An antibody Fv against a bacterial SPOR domain-containing protein

The binder covers a surface made of several strands, their neighboring loops and one end of a helix, mixing exposed hydrophobic side chains with acidic and basic ones. The target is a bacterial SPOR domain-containing protein, possibly just one domain of it.

Target sequence: MPDTSKIINGKKFMWDFVIYESKKEAQDLMQKFKDDGFEVELIEEENKYLLYTRRVVTEIVVEGEAPV

Starting heavy and light chains: VH: EVKLVESGEGLVKPGGSLKLSCAASGFTFSSYFMSWVRQTPEKRLDWVAYISAGSHLMYYADTVKGRFTISRDNARNTLYLQMSSLKSEDTAMYYCTRGPLDDDDEFMDVWGTGTTVTVSS VL: DIVMTQSQKFMSTSVGDRVSVTCKASQNVYGYLAWYQQKSGQSPKVVIYSGRIRYSGVPDRFTGSGSGTDFTLTISNVQSEDLAEYFCHQNFSPLWTFGGGTKLEIK

Structure prediction before any mutation:
């Protein structure tokens, strides 16, 4: 069973719980995640493909009033 | 003021269904991941389910997979838990919880007051 | 699944004392660990996250330490309002797990 989380480049990435048999399918889903604001790493293991995702918030949090 | 208020409490028989809601206010709901955590009568905390801000990722504890569905309506600032095939082991106080803005550290910084689910013959 | 173990279910102390609550993970969770305080009749509240960072408004007598598998919540100069149950929580895995809790009693 794949690791449910990995540290990649010093950051926590979480498995989406899907084992992809096709690289094309994995790449399509990877792009969809990226379009929705995720960092995504594609890992190939034994002719199978895994997606590890991390949501990135790009705004700076400032003390005081809550951000929109 | 940041608030989470759960509703949908009930007494149901085994095999029954129940839907919980959590009304959020005082923050930008659509920016936060949300979760359900339950506390058993023995006071043990069991995580139930987690949903990302855009609903692209949903995770479930093994004990509820296939029976529970977490969802959210960002336009209505509401988190849901649809429960089916309920078992006596599902008896607990159910809390709605908010995580921080990103997923580097997913602690729960806001907890609701809880709503009770009792599954009994 | 990552099992979180709090070996002490109950601890008793006095106002002004120093107490340490321990938590052990069955595998490396790095620093992805939070501590929650639950007072009787209330919802849990986070006190420490990332293993050692105090949540906003938490008194500095609460300290988190450790990394990897062994974590400690230390309360120095214990106050009567610290009477609560304390839970550790790993969030390294998306399959979150909690320790069994440690009830702190104040004499």
């Amino acid at each position: 069973m794949p690791d449910t989380s990995k540290i990649i480049n010093g950051k926590k990435f979480m498995w989406d719980f899907v084992i992809y048999e096709s690289k094309k399918e994995a790449q399509d889903l990877m792009q969809k995640f990226k379009d929705d604001g995720f960092e995504v790493e594609l890992i190939e293991e034994e002719n199978k493909y895994l997606l590890y995702t991390r949501r990135v918030v790009t705004e700076i949090v400032v003390e005081g009033e809550a951000p929109v | 003021e940041v608030k989470l208020v759960e509703s949908g409490e009930g007494l149901v028989k085994p095999g029954g269904s129940l839907k919980l809601s959590c009304a959020a206010s005082g923050f930008t709901f659509s920016s936060y991941f949300m979760s359900w955590v339950r506390q058993t009568p023995e006071k043990r905390l069991d995580w139930v389910a987690y949903i990302s801000a855009g609903s692209h990722l949903m995770y479930y504890a093994d004990t509820v997979k296939g029976r529970f569905t977490i969802s959210r309506d960002n336009a209505r600032n509401t988190l849901y838990l649809q429960m089916s095939s309920l078992k006596s082991e599902d008896t607990a106080m159910y809390y709605c919880t908010r995580g921080p803005l990103d997923d580097d550290d997913e602690f729960m910084d806001v907890w609701g007051t809880g709503t009770t689910v009792t599954v009994s013959s | 699944d990552i099992v979180m173990t709090q070996s002490q279910k109950f601890m008793s102390t006095s106002v002004g004392d120093r107490v340490s609550v321990t938590c052990k993970a069955s595998q490396n969770v790095y620093g992805y660990l939070a501590w929650y305080q639950q007072k009787s009749g209330q919802s849990p509240k986070v006190v420490i996250y990332s293993g050692r960072i105090r949540y906003s408004g938490v008194p500095d007598r609460f300290t988190g330490s450790g990394s990897g598998t062994d974590f400690t919540l230390t309360i120095s100069n214990v106050q009567s309002e610290d009477l609560a149950e304390y839970f550790c929580h790993q969030n390294f895995s998306p399959l979150w797990t909690f320790g069994g809790g440690t009830k702190l009693e104040i004499k």

All structures and outcomes here are model predictions, and experiments might show different effects on binding. Numbering runs sequentially along each chain, not by an antibody scheme. Binder residues are labeled heavy or light; the rest belong to the target. Each variant is compared with the incumbent, the best design so far, which stays unless replaced.

The first variant is heavy Tyr59→Asp + light Phe92→Trp. Heavy Tyr59, in CDR-H2, hydrogen-bonds to the Trp15 backbone and rests against Phe17. Light Phe92, in CDR-L3, lies against Ser5, Ile7 and Lys12, with a backbone hydrogen bond to Ser5. The variant is inferior by the score and has no reliable pose. Either losing the tyrosine ring or enlarging the phenylalanine could spoil the fit.

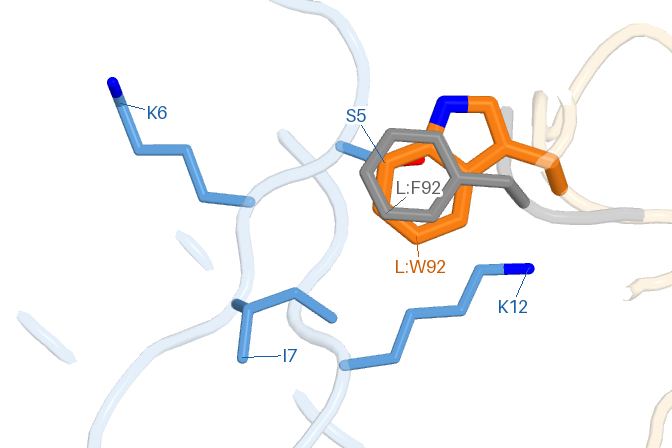
Light Phe92→Trp near target Ser5, Ile7 and Lys12, with the old side chain gray, the new one orange and target residues blue. Throughout, dashed lines are the polar contacts of just the one model drawn; the text goes by what most predictions agree on, which may be fewer bonds.

Next comes heavy Leu101→Ile + light Tyr32→Val. The CDR-H3 leucine contacts Val57, and the CDR-L1 tyrosine lies along Lys12. By the score the pair is inferior, and its placement is uncertain. Valine probably cannot cover a lysine's long carbon chain as a ring does, though isoleucine's different branching may also matter.

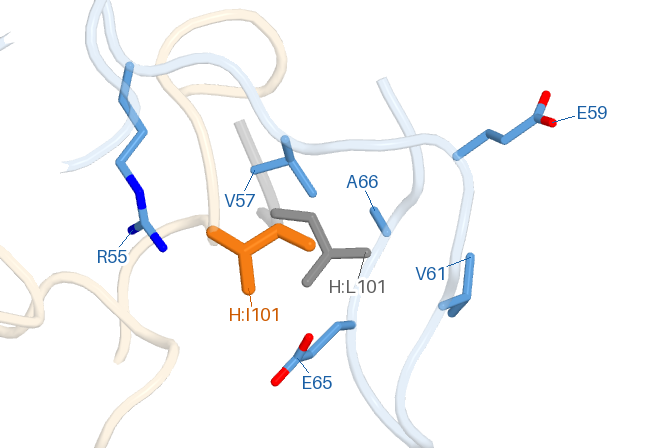
Heavy Leu101→Ile near target Arg55, Val57 and Val61.

Heavy Phe33→His + heavy Gly54→Lys changes CDR-H1 and CDR-H2 residues that lack steady target contacts. This variant is superior by the score and becomes the incumbent. Heavy His33 meets Arg55, while heavy Lys54 leans on Asp36 and bonds to it through its backbone. Heavy Ser55 and His56 add backbone bonds to Asp36, although heavy Glu106 loses its salt bridge to Lys12. A closer hold on the helix plausibly helps, but neither mutation is tested alone.

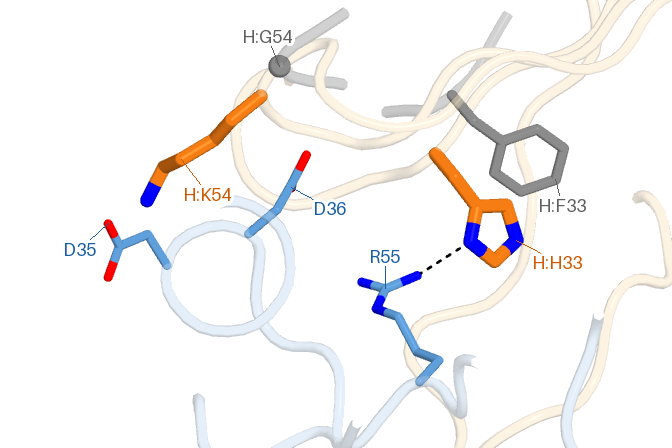
Heavy Gly54→Lys and Phe33→His with target Asp35, Asp36 and Arg55.

In heavy Ser55→Leu + heavy Tyr59→Phe, the serine starts with its backbone bond to Asp36, and the tyrosine touches Met14, Trp15 and Phe17. The result is far inferior by the score, with no dependable pose. Phenylalanine lacks the hydroxyl that can bond to the Trp15 backbone, a possible cause, but leucine could also disturb the loop.

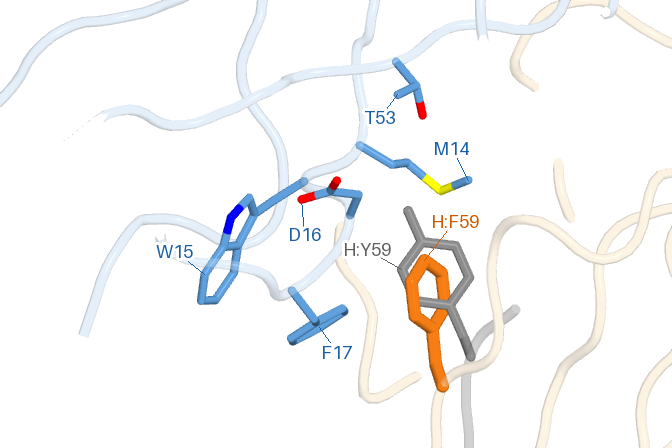
Heavy Tyr59→Phe near target Met14, Trp15 and Phe17.

Heavy Leu57→Met alters a CDR-H2 side chain nestled against Asp16, Phe33 and Phe38. It is inferior by the score. Methionine keeps those partners and reaches Thr53, but heavy Asp104 loses its packing on Arg54 and its backbone bond to Arg55. Leucine's compact shape may seat the binder better.

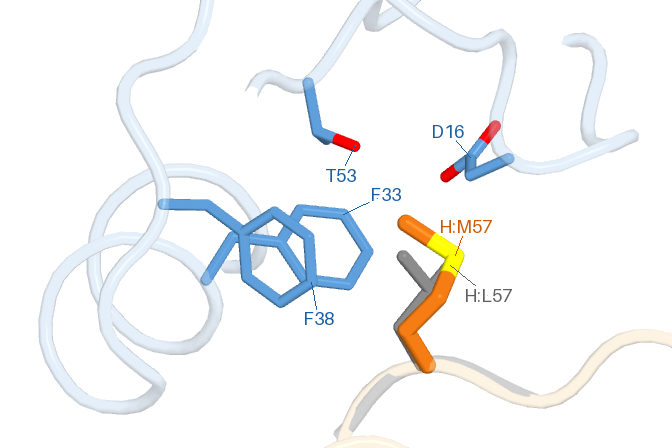
Heavy Leu57→Met among target Asp16, Phe33, Phe38 and Thr53.

Heavy Tyr50→Trp + light Phe92→Asn replaces a CDR-H2 residue that grazes Phe38 and the ring lying against Ile7 and Lys12. The score rates it far inferior, and no trustworthy pose emerges. Asparagine offers little hydrophobic surface, and tryptophan may crowd the interface.

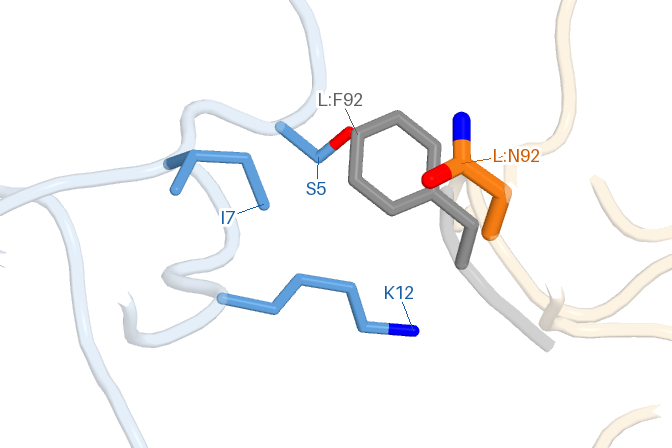
Light Phe92→Asn beside target Ser5, Ile7 and Lys12.

Heavy Gly26→Gln changes a CDR-H1 position with no lasting target contact. It is level with the incumbent by the score and is not kept. A main-chain hydrogen bond to Gly64 appears, but this peripheral contact seems to add little.

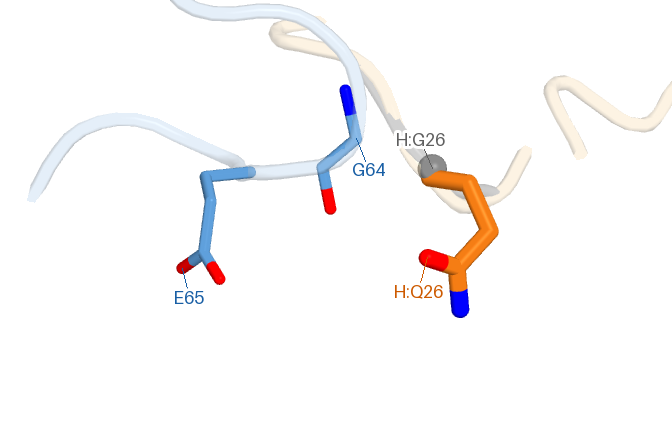
Heavy Gly26→Gln near target Gly64 and Glu65.

Heavy Leu101→Ser + heavy Asp104→Gln lies within CDR-H3. The leucine touches Val57 and Val61, while the aspartate forms a salt bridge with Arg54 and hydrogen bonds with Lys12 and Arg55. The variant is inferior by the score and cannot be placed reliably. It gives up both a hydrophobic contact and a charge pair, and either might be responsible.

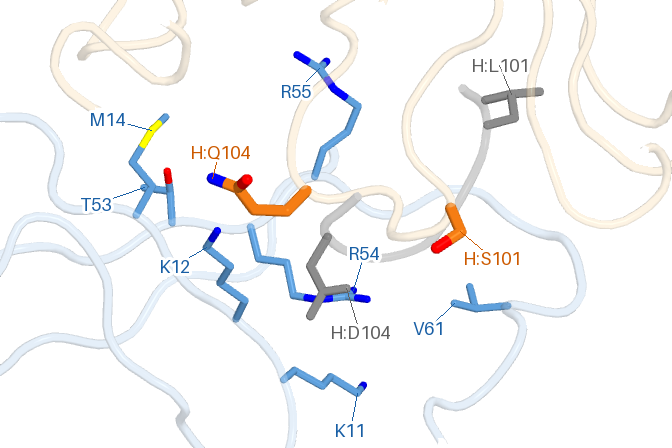
Heavy Asp104→Gln and Leu101→Ser near target Lys12, Arg54, Arg55 and Val61.

In heavy Ser31→Lys + heavy Gly99→Val, the CDR-H1 serine has a backbone bond to Arg55, and the CDR-H3 glycine has no steady partner. Superior by the score, this variant takes over as incumbent. Heavy Lys31 forms a salt bridge with Glu59, and heavy Val99 just brushes Arg55, while heavy Ser55 loses its bond to Asp36. The charge pair is an appealing explanation, though valine might also stiffen its loop.

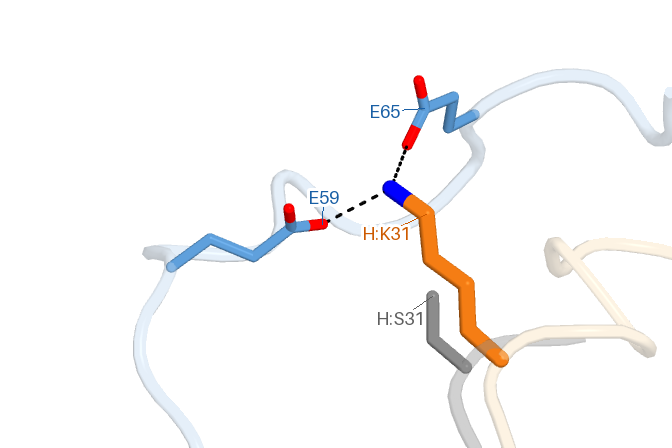
Heavy Ser31→Lys with target Glu59 and Glu65.

Heavy Asp104→Asn + light Tyr30→Val changes the aspartate paired with Arg54 and a CDR-L1 ring resting on Ile7. It proves far inferior by the score, leaving the pose unresolved. Asparagine keeps aspartate's size without its charge, which suggests that the charge matters, but the lost ring could account for the drop too.

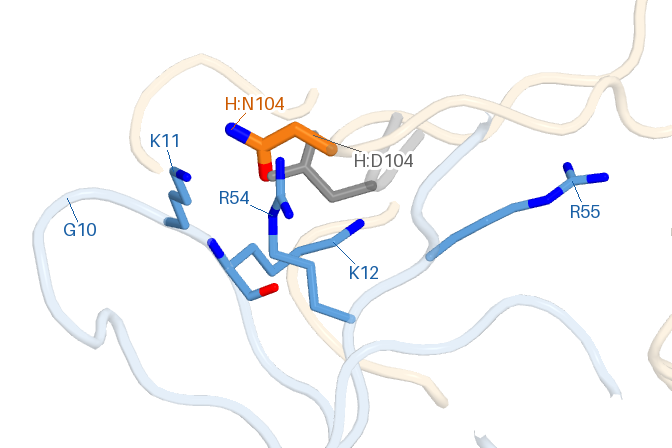
Heavy Asp104→Asn, overlaid on the earlier design's pose, near target Lys12, Arg54 and Arg55.

Heavy Leu101→Ala shortens the side chain contacting Val57. By the score it is far inferior, and no credible pose is found. This single mutation suggests that leucine's hydrophobic bulk matters here, consistent with the serine variant; the isoleucine variant hints that shape may count too.

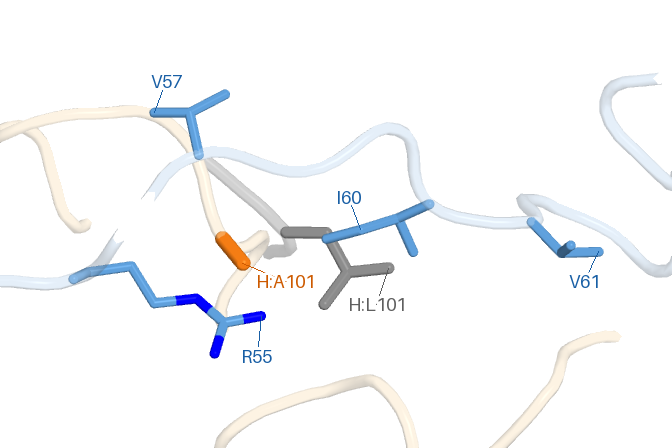
Heavy Leu101→Ala near target Arg55, Val57 and Val61.

Heavy Leu57→Tyr returns to the site against Asp16, Phe33 and Phe38. It is far inferior by the score, without a settled pose. Taken with methionine, this suggests a snug site that disfavors longer or bulkier side chains.

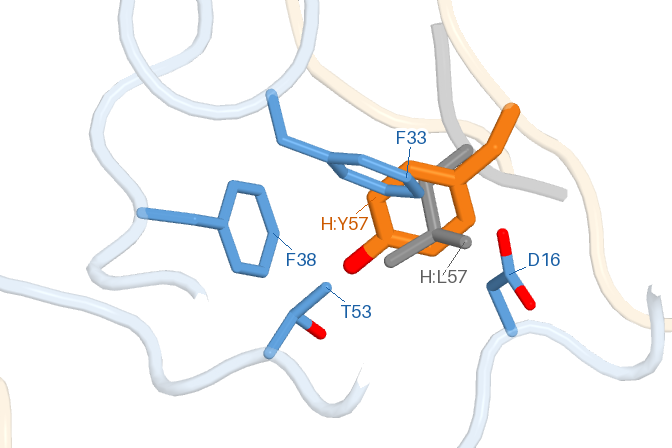
Heavy Leu57→Tyr among target Asp16, Phe33 and Phe38.

Heavy Glu106→Asn changes a CDR-H3 residue now only skimming Met14 and Arg55. The score finds it inferior. The asparagine hydrogen-bonds to Lys12, and heavy Leu57 and Tyr59 gain contacts with Thr53 and Met14, respectively. These gains do not explain the result; losing negative charge beside a basic patch might.

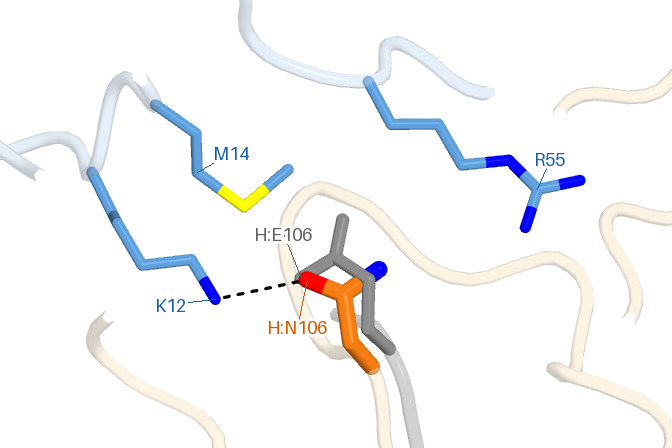
Heavy Glu106→Asn near target Lys12, Met14 and Arg55.

In heavy Thr28→Ser + heavy His56→Lys, the CDR-H1 threonine currently has no steady contact. The CDR-H2 histidine sits against Lys32, Phe33 and Asp36, hydrogen-bonding to Lys32 and Asp36. The pair is far inferior by the score, and its position is unclear. Losing histidine's fit against the helix is the likelier cause, though it is not isolated.

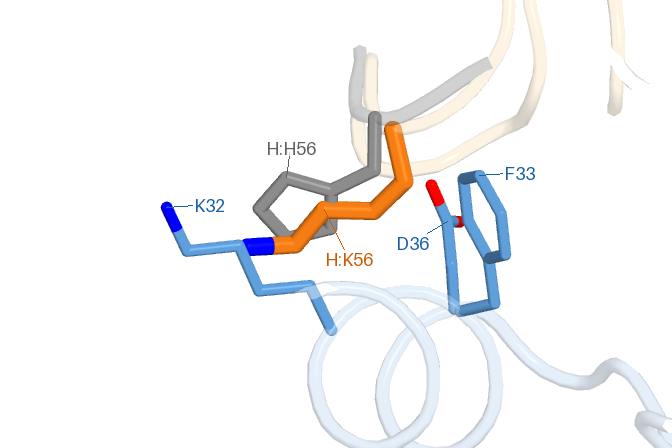
Heavy His56→Lys, overlaid on the earlier design's pose, beside target Lys32, Phe33 and Asp36.

Heavy Arg98→Asn + light Pro94→Ala replaces an arginine at the base of CDR-H3 that grazes Glu63, and a CDR-L3 proline touching Thr4, Met14 and Phe17. This variant is inferior by the score. The asparagine finds no steady partner, while the alanine trades Thr4 for a backbone bond to Ser5. Heavy His56 loses its bond to Lys32, and contacts around Arg55 rearrange. Either mutation could change a loop's shape.

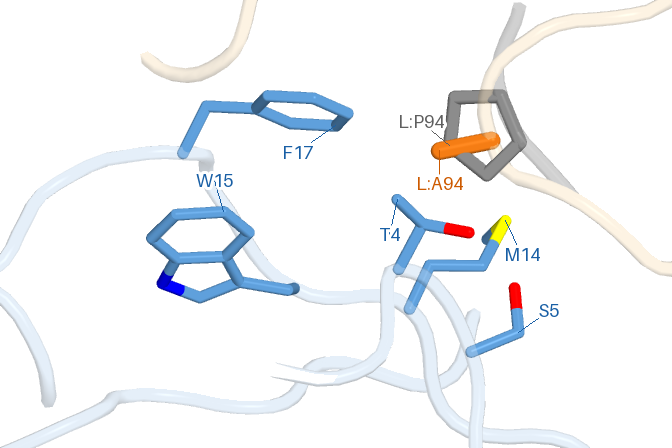
Light Pro94→Ala near target Thr4, Ser5, Met14 and Phe17.

Heavy Ala53→Lys lengthens a CDR-H2 residue whose backbone bonds to Asp36. It is superior by the score and becomes the incumbent. The lysine keeps that bond and also lies against Asp36, while heavy His56 gains another hydrogen bond there and heavy Asp105 bonds to Arg55. Added packing and positive charge near the acidic helix end probably help, although the lysine forms no salt bridge.

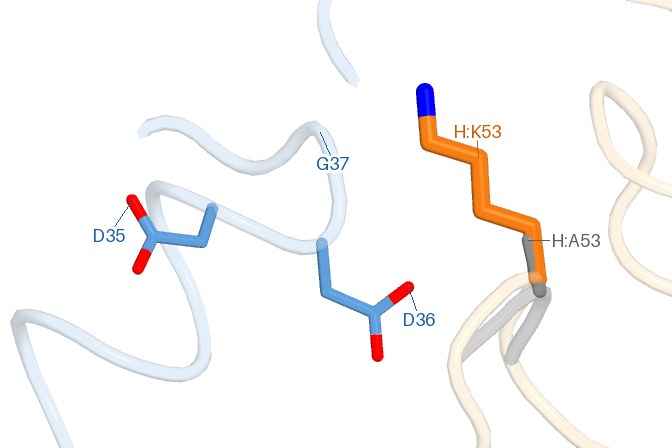
Heavy Ala53→Lys beside target Asp35, Asp36 and Gly37.

Heavy Tyr50→Phe + light Phe92→Arg alters a tyrosine lightly touching Phe38 and Arg55, along with the ring against Ser5, Ile7 and Lys12. The outcome is far inferior by the score, with no convincing pose. Arginine may be repelled by Lys12. Every replacement of light Phe92 fares poorly, suggesting a specific fit, but each comes with another mutation.

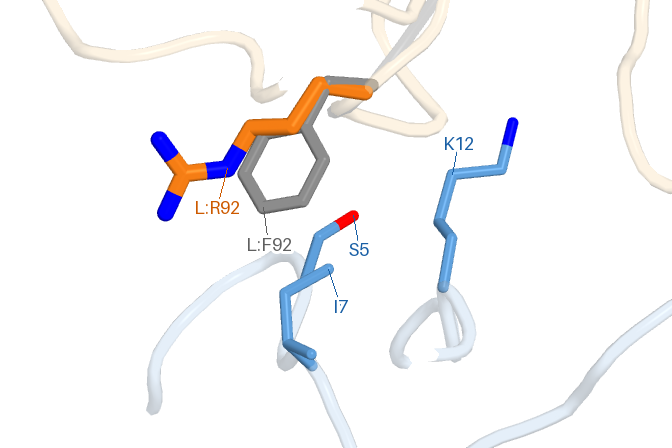
Light Phe92→Arg, overlaid on the earlier design's pose, near target Ser5, Ile7 and Lys12.

Heavy Pro100→Glu + heavy Met108→Phe changes a CDR-H3 proline whose backbone bonds to Arg55 and a methionine in the same loop without steady contacts. The variant is superior by the score and is kept. Neither new residue steadily touches the target. Instead, heavy Asp103 gains a salt bridge to Lys11, and heavy Tyr50 and Leu101 engage Arg55 as heavy His33 and Asp105 release it. The benefit seems indirect, perhaps through loop shape or added negative charge.

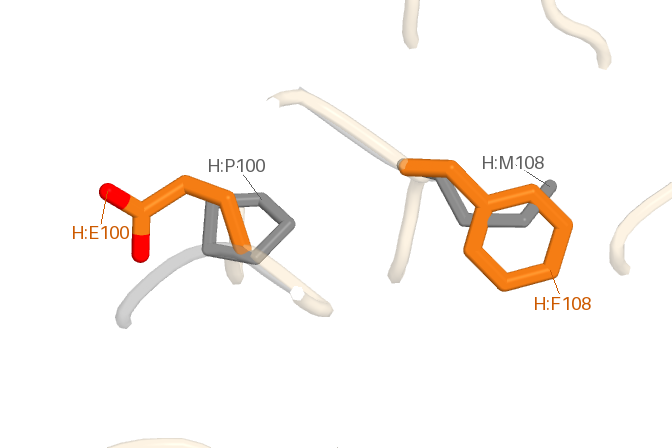
Heavy Pro100→Glu and Met108→Phe, with no target residue close enough to draw.

This last incumbent is the best design overall, far superior to the start by the score and with a confidently predicted interface. It carries heavy Ser31→Lys + Phe33→His + Ala53→Lys + Gly54→Lys + Gly99→Val + Pro100→Glu + Met108→Phe, with the light chain unchanged.

Final sequences: VH: EVKLVESGEGLVKPGGSLKLSCAASGFTFSKYHMSWVRQTPEKRLDWVAYISKKSHLMYYADTVKGRFTISRDNARNTLYLQMSSLKSEDTAMYYCTRVELDDDDEFFDVWGTGTTVTVSS VL: DIVMTQSQKFMSTSVGDRVSVTCKASQNVYGYLAWYQQKSGQSPKVVIYSGRIRYSGVPDRFTGSGSGTDFTLTISNVQSEDLAEYFCHQNFSPLWTFGGGTKLEIK

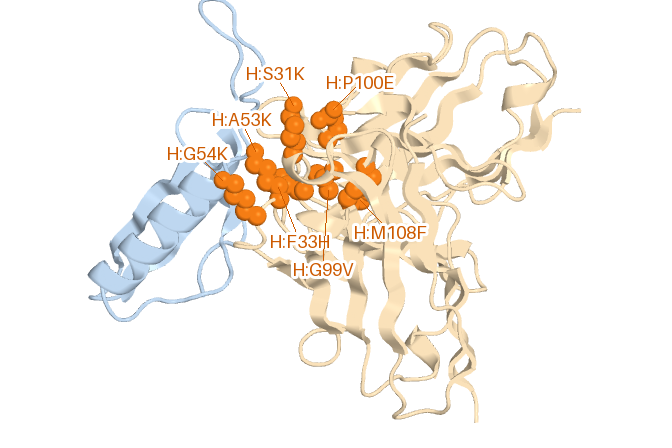
The final complex, with the target pale blue, the binder pale orange and side chains that differ from the start as orange spheres.

For this target, the predictions favor matching charge patch by patch. Heavy Lys53, Lys54 and His56 gather around Asp36, and heavy Lys31 pairs with Glu59. Acidic residues at heavy 103 to 106 face the basic Lys11, Lys12, Arg54 and Arg55.

They also favor closely fitted hydrophobic side chains: heavy Leu57 against Phe33 and Phe38, and heavy Leu101 by the Arg55 to Val57 loop. On evidence from paired mutations only, they favor keeping heavy Tyr59 at Trp15 and Phe17, and light Tyr30, Tyr32, Phe92 and Pro94 over the strands bearing Ile7, Lys12 and Met14. The changes to avoid are enlarging heavy Leu57, shrinking heavy Leu101, neutralizing the CDR-H3 acids and, more tentatively, replacing heavy His56 or those aromatic rings. The predicted gains come from positions that previously offered little side-chain contact.